Designing a nanobody against an NTF2 fold immunity protein

The site on this Hymenobacter protein, the NTF2 fold immunity protein of a polymorphic toxin system component, posed a problem of mixed chemistry. Its strands carried hydrophobic side chains (Ile46, Phe49, Ile68, Leu77) near acidic ones (Glu42, Glu66 and, on a loop, Asp47). A binder had to cover the former without depriving the latter of water or a polar partner.

All structures and outcomes here were computed, not measured, with each change judged by how a model rated the predicted interface.

Target sequence: MRTKPGLQAVLLPDQATAVTVVEPLLFRIYGKDNIVRQRPYEAYLIDGFWYVSGTLPNGCDGGVFEIILNAKDSQVLQVTHGK

Starting nanobody: EVQLQESGGGLVQAGGSLRLSCAASGSTFDFSRMGWYRQAPGKQREVVAVILSNGDTFYVDSVKGRFTISRDNAKNTVYLQMNSLKPEDTAVYYCNVRSKDYGGRQEWGKGTLVTVSS

Folding the sequences together gives this model.
Amino acid sequence: MRTKPGLQAVLLPDQATAVTVVEPLLFRIYGKDNIVRQRPYEAYLIDGFWYVSGTLPNGCDGGVFEIILNAKDSQVLQVTHGK
Amino acid sequence: EVQLQESGGGLVQAGGSLRLSCAASGSTFDFSRMGWYRQAPGKQREVVAVILSNGDTFYVDSVKGRFTISRDNAKNTVYLQMNSLKPEDTAVYYCNVRSKDYGGRQEWGKGTLVTVSS
Repeated sequence: MRTKPGLQAVLLPDQATAVTVVEPLLFRIYGKDNIVRQRPYEAYLIDGFWYVSGTLPNGCDGGVFEIILNAKDSQVLQVTHGK
Repeated sequence: EVQLQESGGGLVQAGGSLRLSCAASGSTFDFSRMGWYRQAPGKQREVVAVILSNGDTFYVDSVKGRFTISRDNAKNTVYLQMNSLKPEDTAVYYCNVRSKDYGGRQEWGKGTLVTVSS
């Protein structure tokens, strides 16, 4: 039994989708090379919001991003980046 | 550096209440978010509740309506009021903060054990 998702479907239903969607936004804001070096990302789903953040090895200078998105409609709630 | 100290854990009967506290000390007061996570034996650590710097709160479904996260910025302290406790809430509870001053990295407390008996 197959159905197409409607307009009310959850747009970011899993971690893979959430981490893929954030990159174009973050590349525009913080630079592609800066964001890619923070892979692999961490992602948590909390209360209908994806929390996606970058990582860096212990002791590395520079900051990591965190972006919080509504899983249903992909609306960005908050974007931050450490120094 | 930020140091986190949890308190308030213990043994409680189902239906009871506990209040966890997590005091942050160190060189920073600018946390973009603070939160509580828990890890039951043999399970992965899971988020319980998060509070953002603007005061917005978020909860995992299993604790909504029973747990309340709050913060006191003057004391650099985050709280978790846990009501209507259930045996499945048994876990080590960890405080977590995210600060712009540490490259946006997370800092973890040492944990406080909560045991809920039936």

Numbering runs sequentially along each chain, not by an antibody scheme, and residues are the binder's unless assigned to the target. Each round began from, and was compared with, the best design so far, and its changes were kept only where stated.

1. Tyrosine in place of Phe58, in CDR2, was expected to reduce affinity. The phenylalanine had rested against the target's Ile46, Asp47, Phe49 and Leu77, whereas the variant could not be placed with confidence. An added hydroxyl may have been hard to accommodate on this largely nonpolar patch.

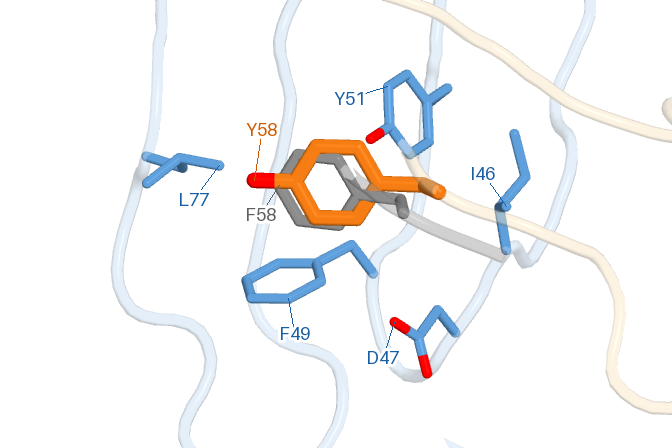
Tyrosine (new, orange) in place of Phe58 (old, gray), with target Ile46, Asp47, Phe49, Tyr51 and Leu77 (blue). Each close-up shows one of several predicted models, with close polar atoms joined by dashes; a bond that most other predictions lack is treated as absent in the text.

2. Aspartate in place of Asn54, in CDR2, left predicted affinity about the same. Neither side chain made lasting contact with the target. Elsewhere, Arg98 traded its salt bridge to target Glu66 for a hydrogen bond to target Thr80.

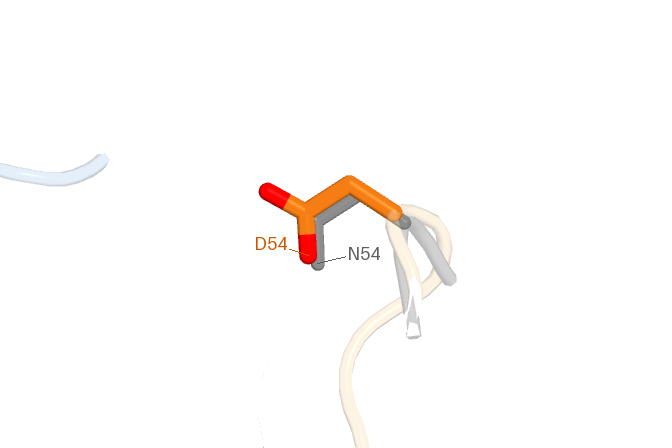
Aspartate in place of Asn54, with no target residue close enough to draw.

3. Asparagine in place of Arg33, tryptophan in place of Asp101 and glutamate in place of Arg105 were together expected to reduce affinity. Arg33, in CDR1, had lain on target Tyr51 and paired with target Glu66. In CDR3, Arg105 had contacted the target's Leu56 and Cys60 backbone, while Asp101 had no steady partner. No reliable complex emerged, and no single change could be blamed.

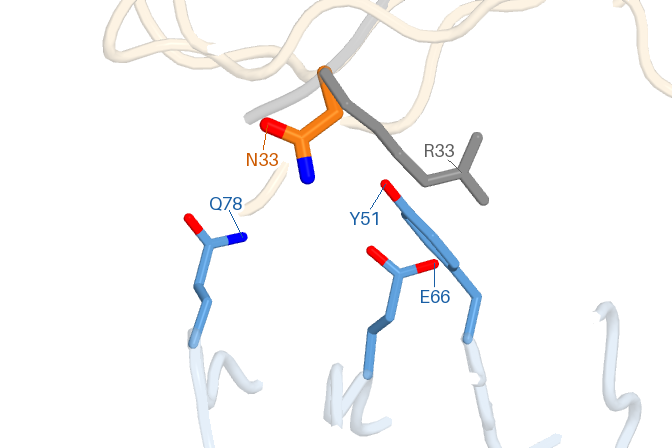
Asparagine in place of Arg33, overlaid on the earlier pose, with target Tyr51, Glu66 and Gln78.

4. With isoleucine in place of Arg33, aspartate in place of Gly104 and glycine in place of Arg105, affinity was expected to fall. The binder's position became uncertain. Both arginines were again gone, and an acid replaced a glycine that had grazed target Val64 and Gly82, perhaps a poor shift in charge for a site bearing acids.

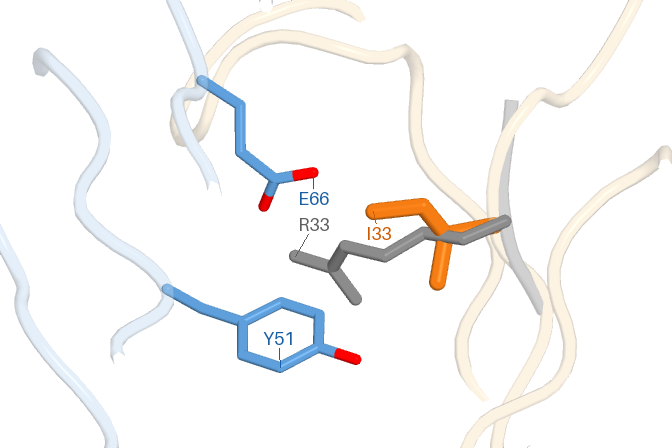
Isoleucine in place of Arg33, overlaid on the earlier pose, with target Tyr51 and Glu66.

5. Serine in place of Asn54 was expected to enhance affinity, and was kept. The contacts did not explain why: neither residue engaged the target steadily, and Gln106 lost its hydrogen bond to target Glu42.

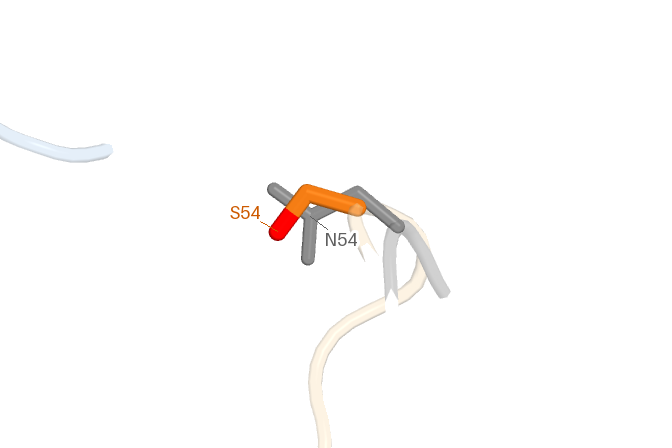
Serine in place of Asn54, with no target residue close enough to draw.

6. Isoleucine in place of Asp56, in CDR2, made little difference to expected affinity. Like the aspartate, it only brushed target Leu77. Lys100 gained a backbone hydrogen bond with target Lys83, but Phe58 left target Ile46 and Asp61 approached the like-charged target Asp47, so gains and losses may have cancelled.

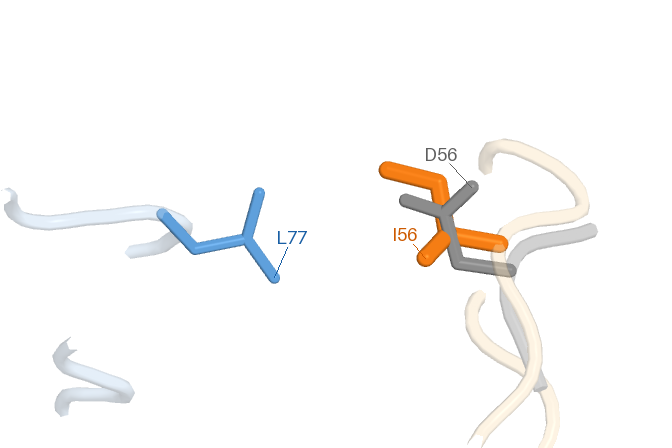
Isoleucine in place of Asp56, with target Leu77.

7. Threonine in place of Ser53, tyrosine in place of Phe58 and histidine in place of Lys100 were expected to reduce affinity sharply. No dependable pose was found. Ser53 and Lys100 had only skimmed the target, making the tyrosine, already unfavorable alone, a plausible contributor.

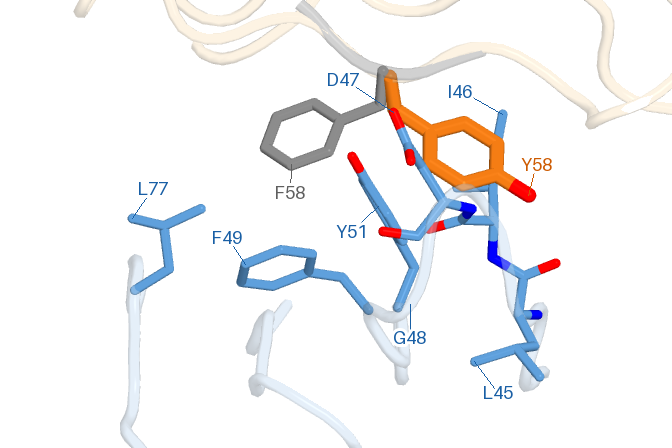
Tyrosine in place of Phe58, overlaid on the earlier pose, with target residues including Ile46, Phe49 and Leu77.

8. Alanine in place of Ser32, isoleucine in place of Val50 and tyrosine in place of Leu52 brought a large expected reduction in affinity. Ser32 had lightly touched the target, Val50 had met target Tyr51, and Leu52 had sat against target Ile68 and Leu77. Enlarging both CDR2 side chains may have crowded the interface, though the variant's pose was too uncertain to tell.

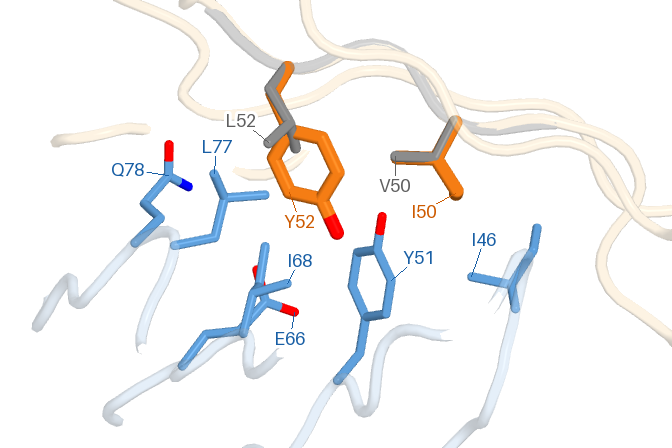
Tyrosine in place of Leu52 and isoleucine in place of Val50, overlaid on the earlier pose, with target residues including Tyr51, Ile68 and Leu77.

9. Leucine in place of Arg33 was expected to reduce affinity. It still lay on target Tyr51 but could not form the salt bridge to target Glu66. The binder shifted, separating Val50 from that tyrosine and breaking Gly103's backbone hydrogen bond with target Val64. This suggested that hydrophobic contact alone could not replace the arginine.

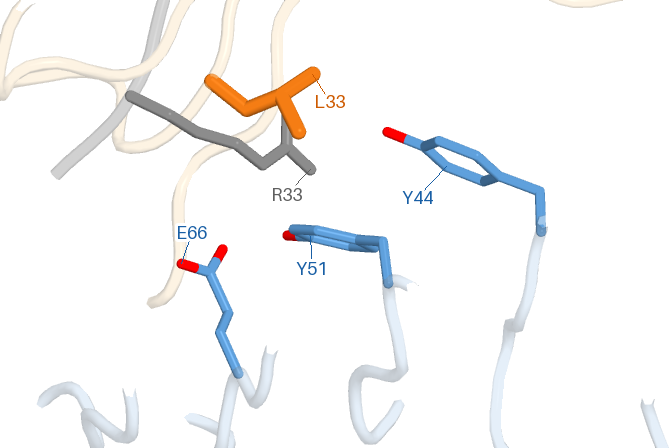
Leucine in place of Arg33, with target Tyr44, Tyr51 and Glu66.

10. Isoleucine in place of Val50, isoleucine in place of Asp56 and leucine in place of Phe58 were expected to enhance affinity, and all were carried forward. Ile50 reached target Ile46 as well as Tyr51. Leu58 still covered the target's Ile46, Asp47 and Phe49 but released its Leu77, which Ile56 now pressed against. Ser32 gained hydrogen bonds to target Glu66 and Gln78, while Arg33 lost its salt bridge. The aliphatic side chains seemed to share the patch well, although none could be credited alone.

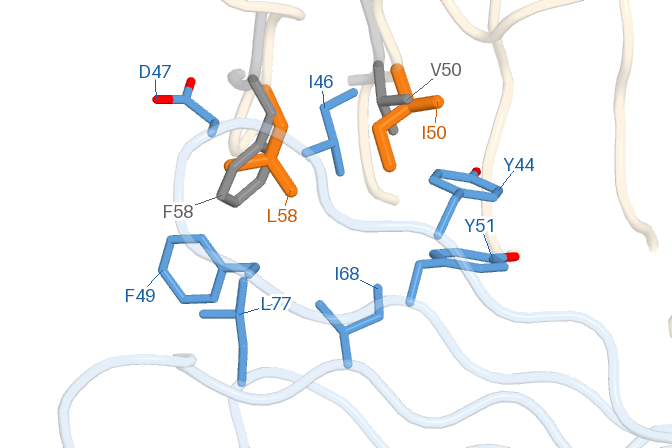
Leucine in place of Phe58 and isoleucine in place of Val50, with target residues including Ile46, Phe49, Tyr51 and Leu77.

11. Glycine in place of Ser53 left expected affinity essentially unchanged. Only a glancing contact with target Gln78 disappeared, while Val60 met target Ile46. The serine side chain apparently contributed little.

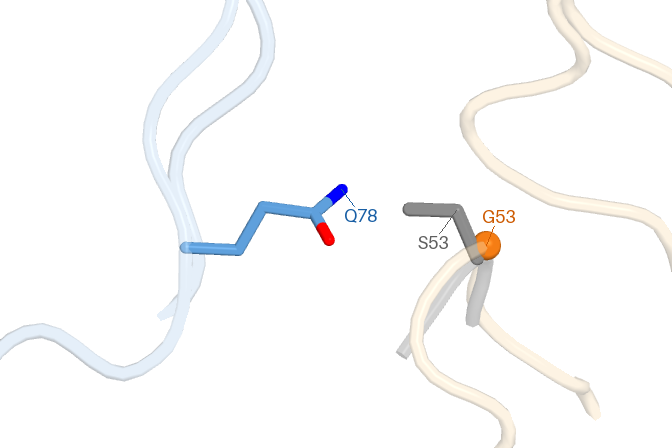
Glycine in place of Ser53, with target Gln78.

12. Tryptophan in place of Tyr59, lysine in place of Arg98 and proline in place of Gly104 were expected to reduce affinity greatly. The lysine preserved the salt bridge that Arg98 by then made with target Glu42, and the proline met target Leu56 and Val64. However, the binder moved, backbone bonding from position 59 to target Asp47 thinned, and Ser32 and Leu52 lost target Gln78 and Leu77, respectively. The new contacts apparently did not compensate.

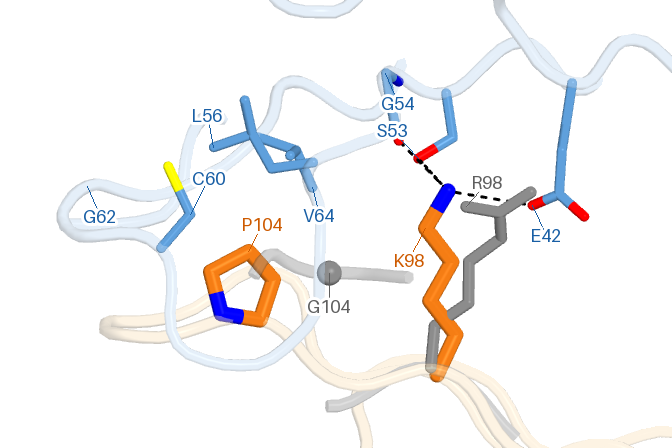
Lysine in place of Arg98 and proline in place of Gly104, with the old binder overlaid on the new pose and target residues including Glu42, Leu56 and Val64.

13. For aspartate in place of Ile50, glutamine in place of Leu58 and lysine in place of Arg105, a steep reduction in affinity was expected. The model found no convincing arrangement. Polar groups had replaced side chains covering target Ile46, Phe49 and Tyr51, where shedding water would probably be costly. Arg105's hydrogen bonds to the target backbone were also at stake.

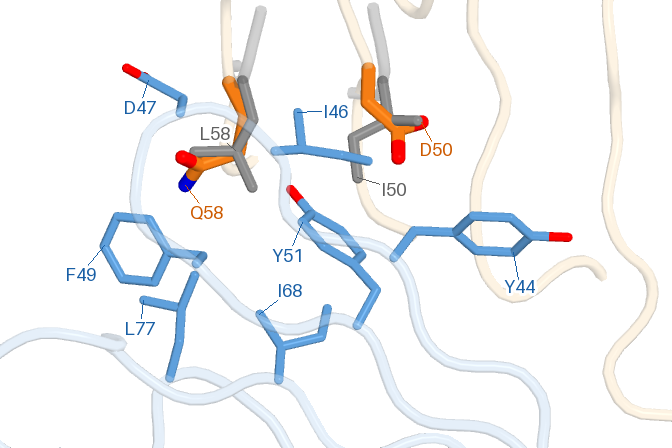
Glutamine in place of Leu58 and aspartate in place of Ile50, with target residues including Ile46, Phe49 and Tyr51.

14. Arginine in place of Leu58 was expected to reduce affinity severely. The leucine's fit against target Ile46, Asp47 and Phe49 gave way to an unresolved pose. Despite the nearby acid, this spot appeared too hydrophobic or confined for a long, charged side chain.

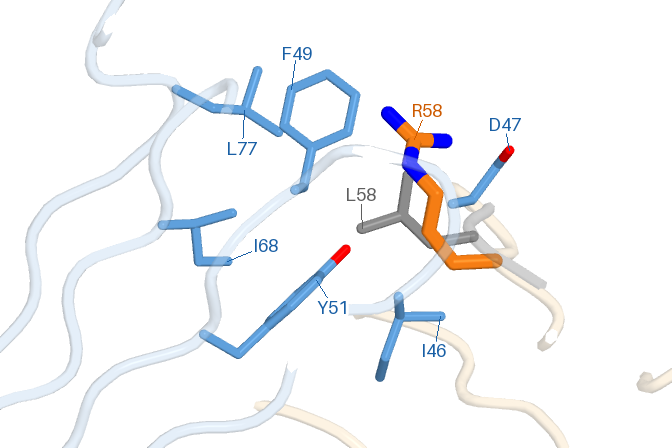
Arginine in place of Leu58, with target residues including Ile46, Asp47 and Phe49.

15. Leucine in place of Tyr59, leucine in place of Gly104 and phenylalanine in place of Arg105 reduced expected affinity. The new CDR3 residues reached the target's Thr55, Leu56 and Asn58, but Arg105's hydrogen bonds to the backbone of target Cys60 and Gly62 vanished. Position 59 bonded less fully to target Asp47, and Ser32, Ile50 and Leu52 lost contacts, which together may have outweighed the gains.

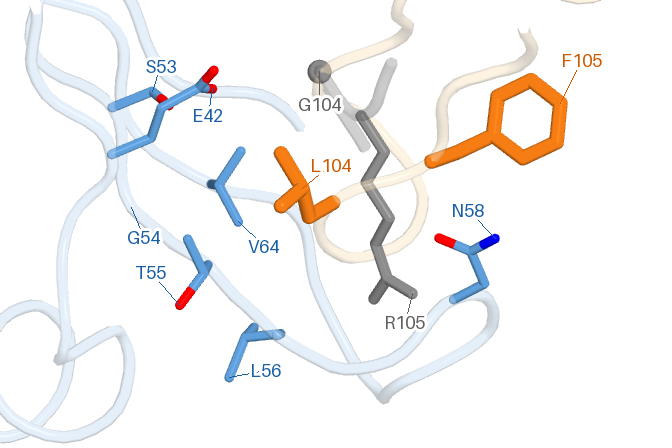
Phenylalanine in place of Arg105 and leucine in place of Gly104, with target residues including Thr55, Leu56 and Asn58.

16. Leucine in place of Ser32 was expected to reduce affinity. The serine had hydrogen-bonded to target Glu66 and, through its backbone, to target Gln78, whereas leucine merely grazed them. Ile50 also left target Tyr51, and Leu52 left target Leu77. A small polar residue seemed better suited to these polar neighbors.

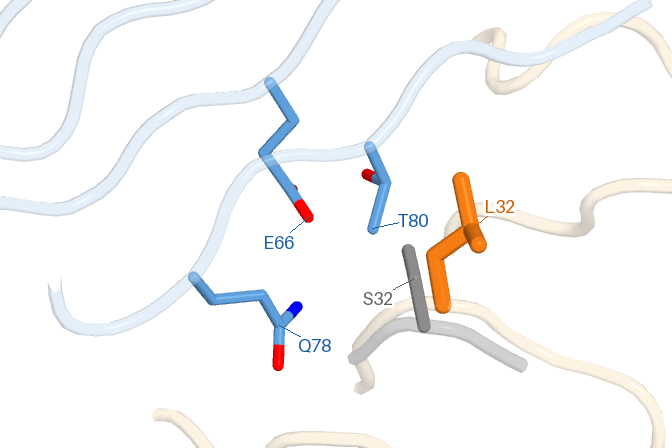
Leucine in place of Ser32, with target Glu66, Gln78 and Thr80.

17. Glycine in place of Arg98, in CDR3, was expected to enhance affinity, and was retained. It gave up a salt bridge to target Glu42 and hydrogen bonds to target Tyr51 and Ser53. Arg33, however, regained target Glu66, which Ser32 released, and Tyr37 settled against target Tyr44. Removing a bulky neighboring cation may have let Arg33 sit more comfortably.

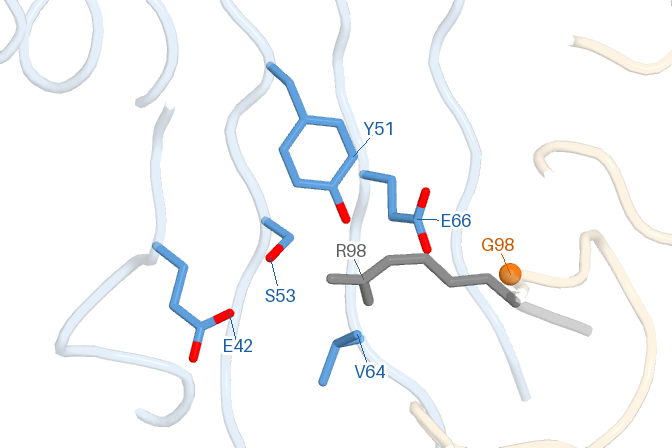
Glycine in place of Arg98, with target residues including Glu42, Tyr51, Ser53 and Glu66.

18. Phenylalanine in place of Leu58 was expected to reduce affinity substantially. The ring kept the leucine's partners and added target Leu77, but Leu52 lost that residue, Ile50 lost target Ile46, and Ser32 lost its bond to target Gln78. In this setting, the ring apparently gained contact at its neighbors' expense.

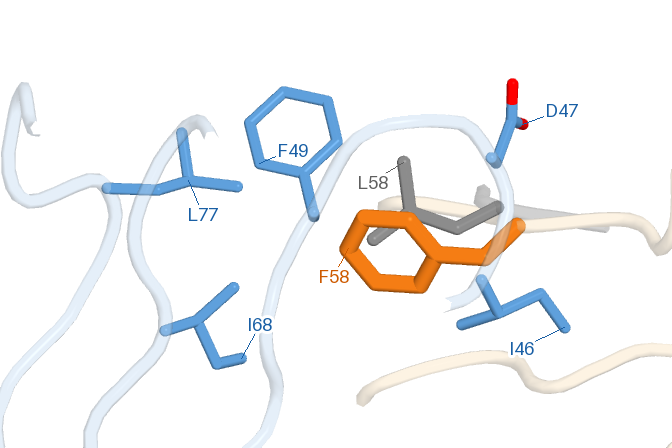
Phenylalanine in place of Leu58, with target Ile46, Asp47, Phe49, Ile68 and Leu77.

19. With histidine in place of Ser32, asparagine in place of Tyr59 and tyrosine in place of Gly104, expected affinity dropped markedly. Histidine lost the serine's bond to target Gln78, asparagine kept only part of the backbone bonding to target Asp47, and the new tyrosine found no steady partner. The lost hydrogen bonds offered a likely, though unisolated, cause.

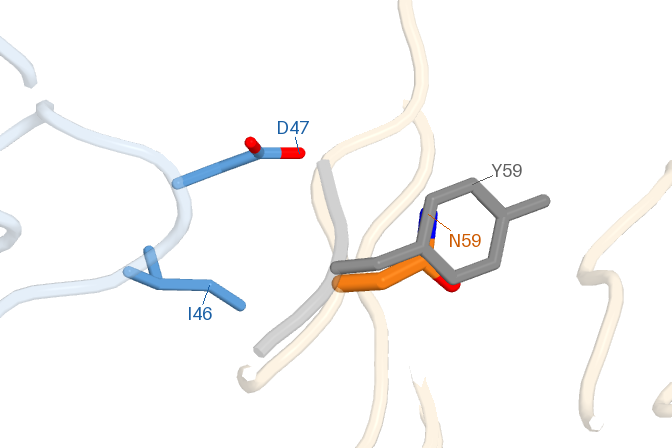
Asparagine in place of Tyr59, with target Ile46 and Asp47.

The best design overall came from round 17 and carried Ile50, Ser54, Ile56, Leu58 and Gly98. Its interface was confidently modelled, and its expected affinity was far above that of the start.

Final nanobody: EVQLQESGGGLVQAGGSLRLSCAASGSTFDFSRMGWYRQAPGKQREVVAIILSSGITLYVDSVKGRFTISRDNAKNTVYLQMNSLKPEDTAVYYCNVGSKDYGGRQEWGKGTLVTVSS

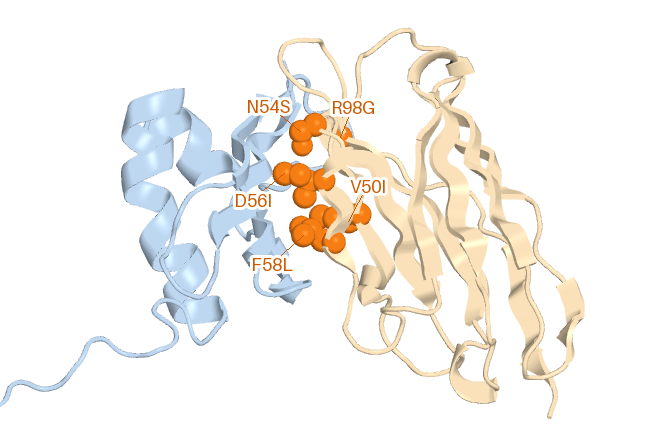
The final complex, with the target pale blue, the binder pale orange and side chains differing from the start as orange spheres.

The predictions favored medium-sized aliphatic side chains at binder positions 50, 52, 56 and 58, sharing the target's Ile46, Phe49, Ile68 and Leu77. Around that core, they favored arginine at 33 for target Tyr51 and Glu66, and a small serine at 32, its backbone bonded to target Gln78. Glycine was preferred to arginine at 98, and serine at 54 for no evident reason. Framework Tyr37 and Val47 covered target Tyr44, while Lys64 and the backbone of Tyr59 held target Asp47. Every replacement of Tyr59, Gly104 or Arg105 fared worse, though always alongside other changes. The clearest things to avoid were a charge at 58, a ring there once its neighbors had grown, leucine at 32 or 33, and new contacts that displaced the shared hydrophobic packing.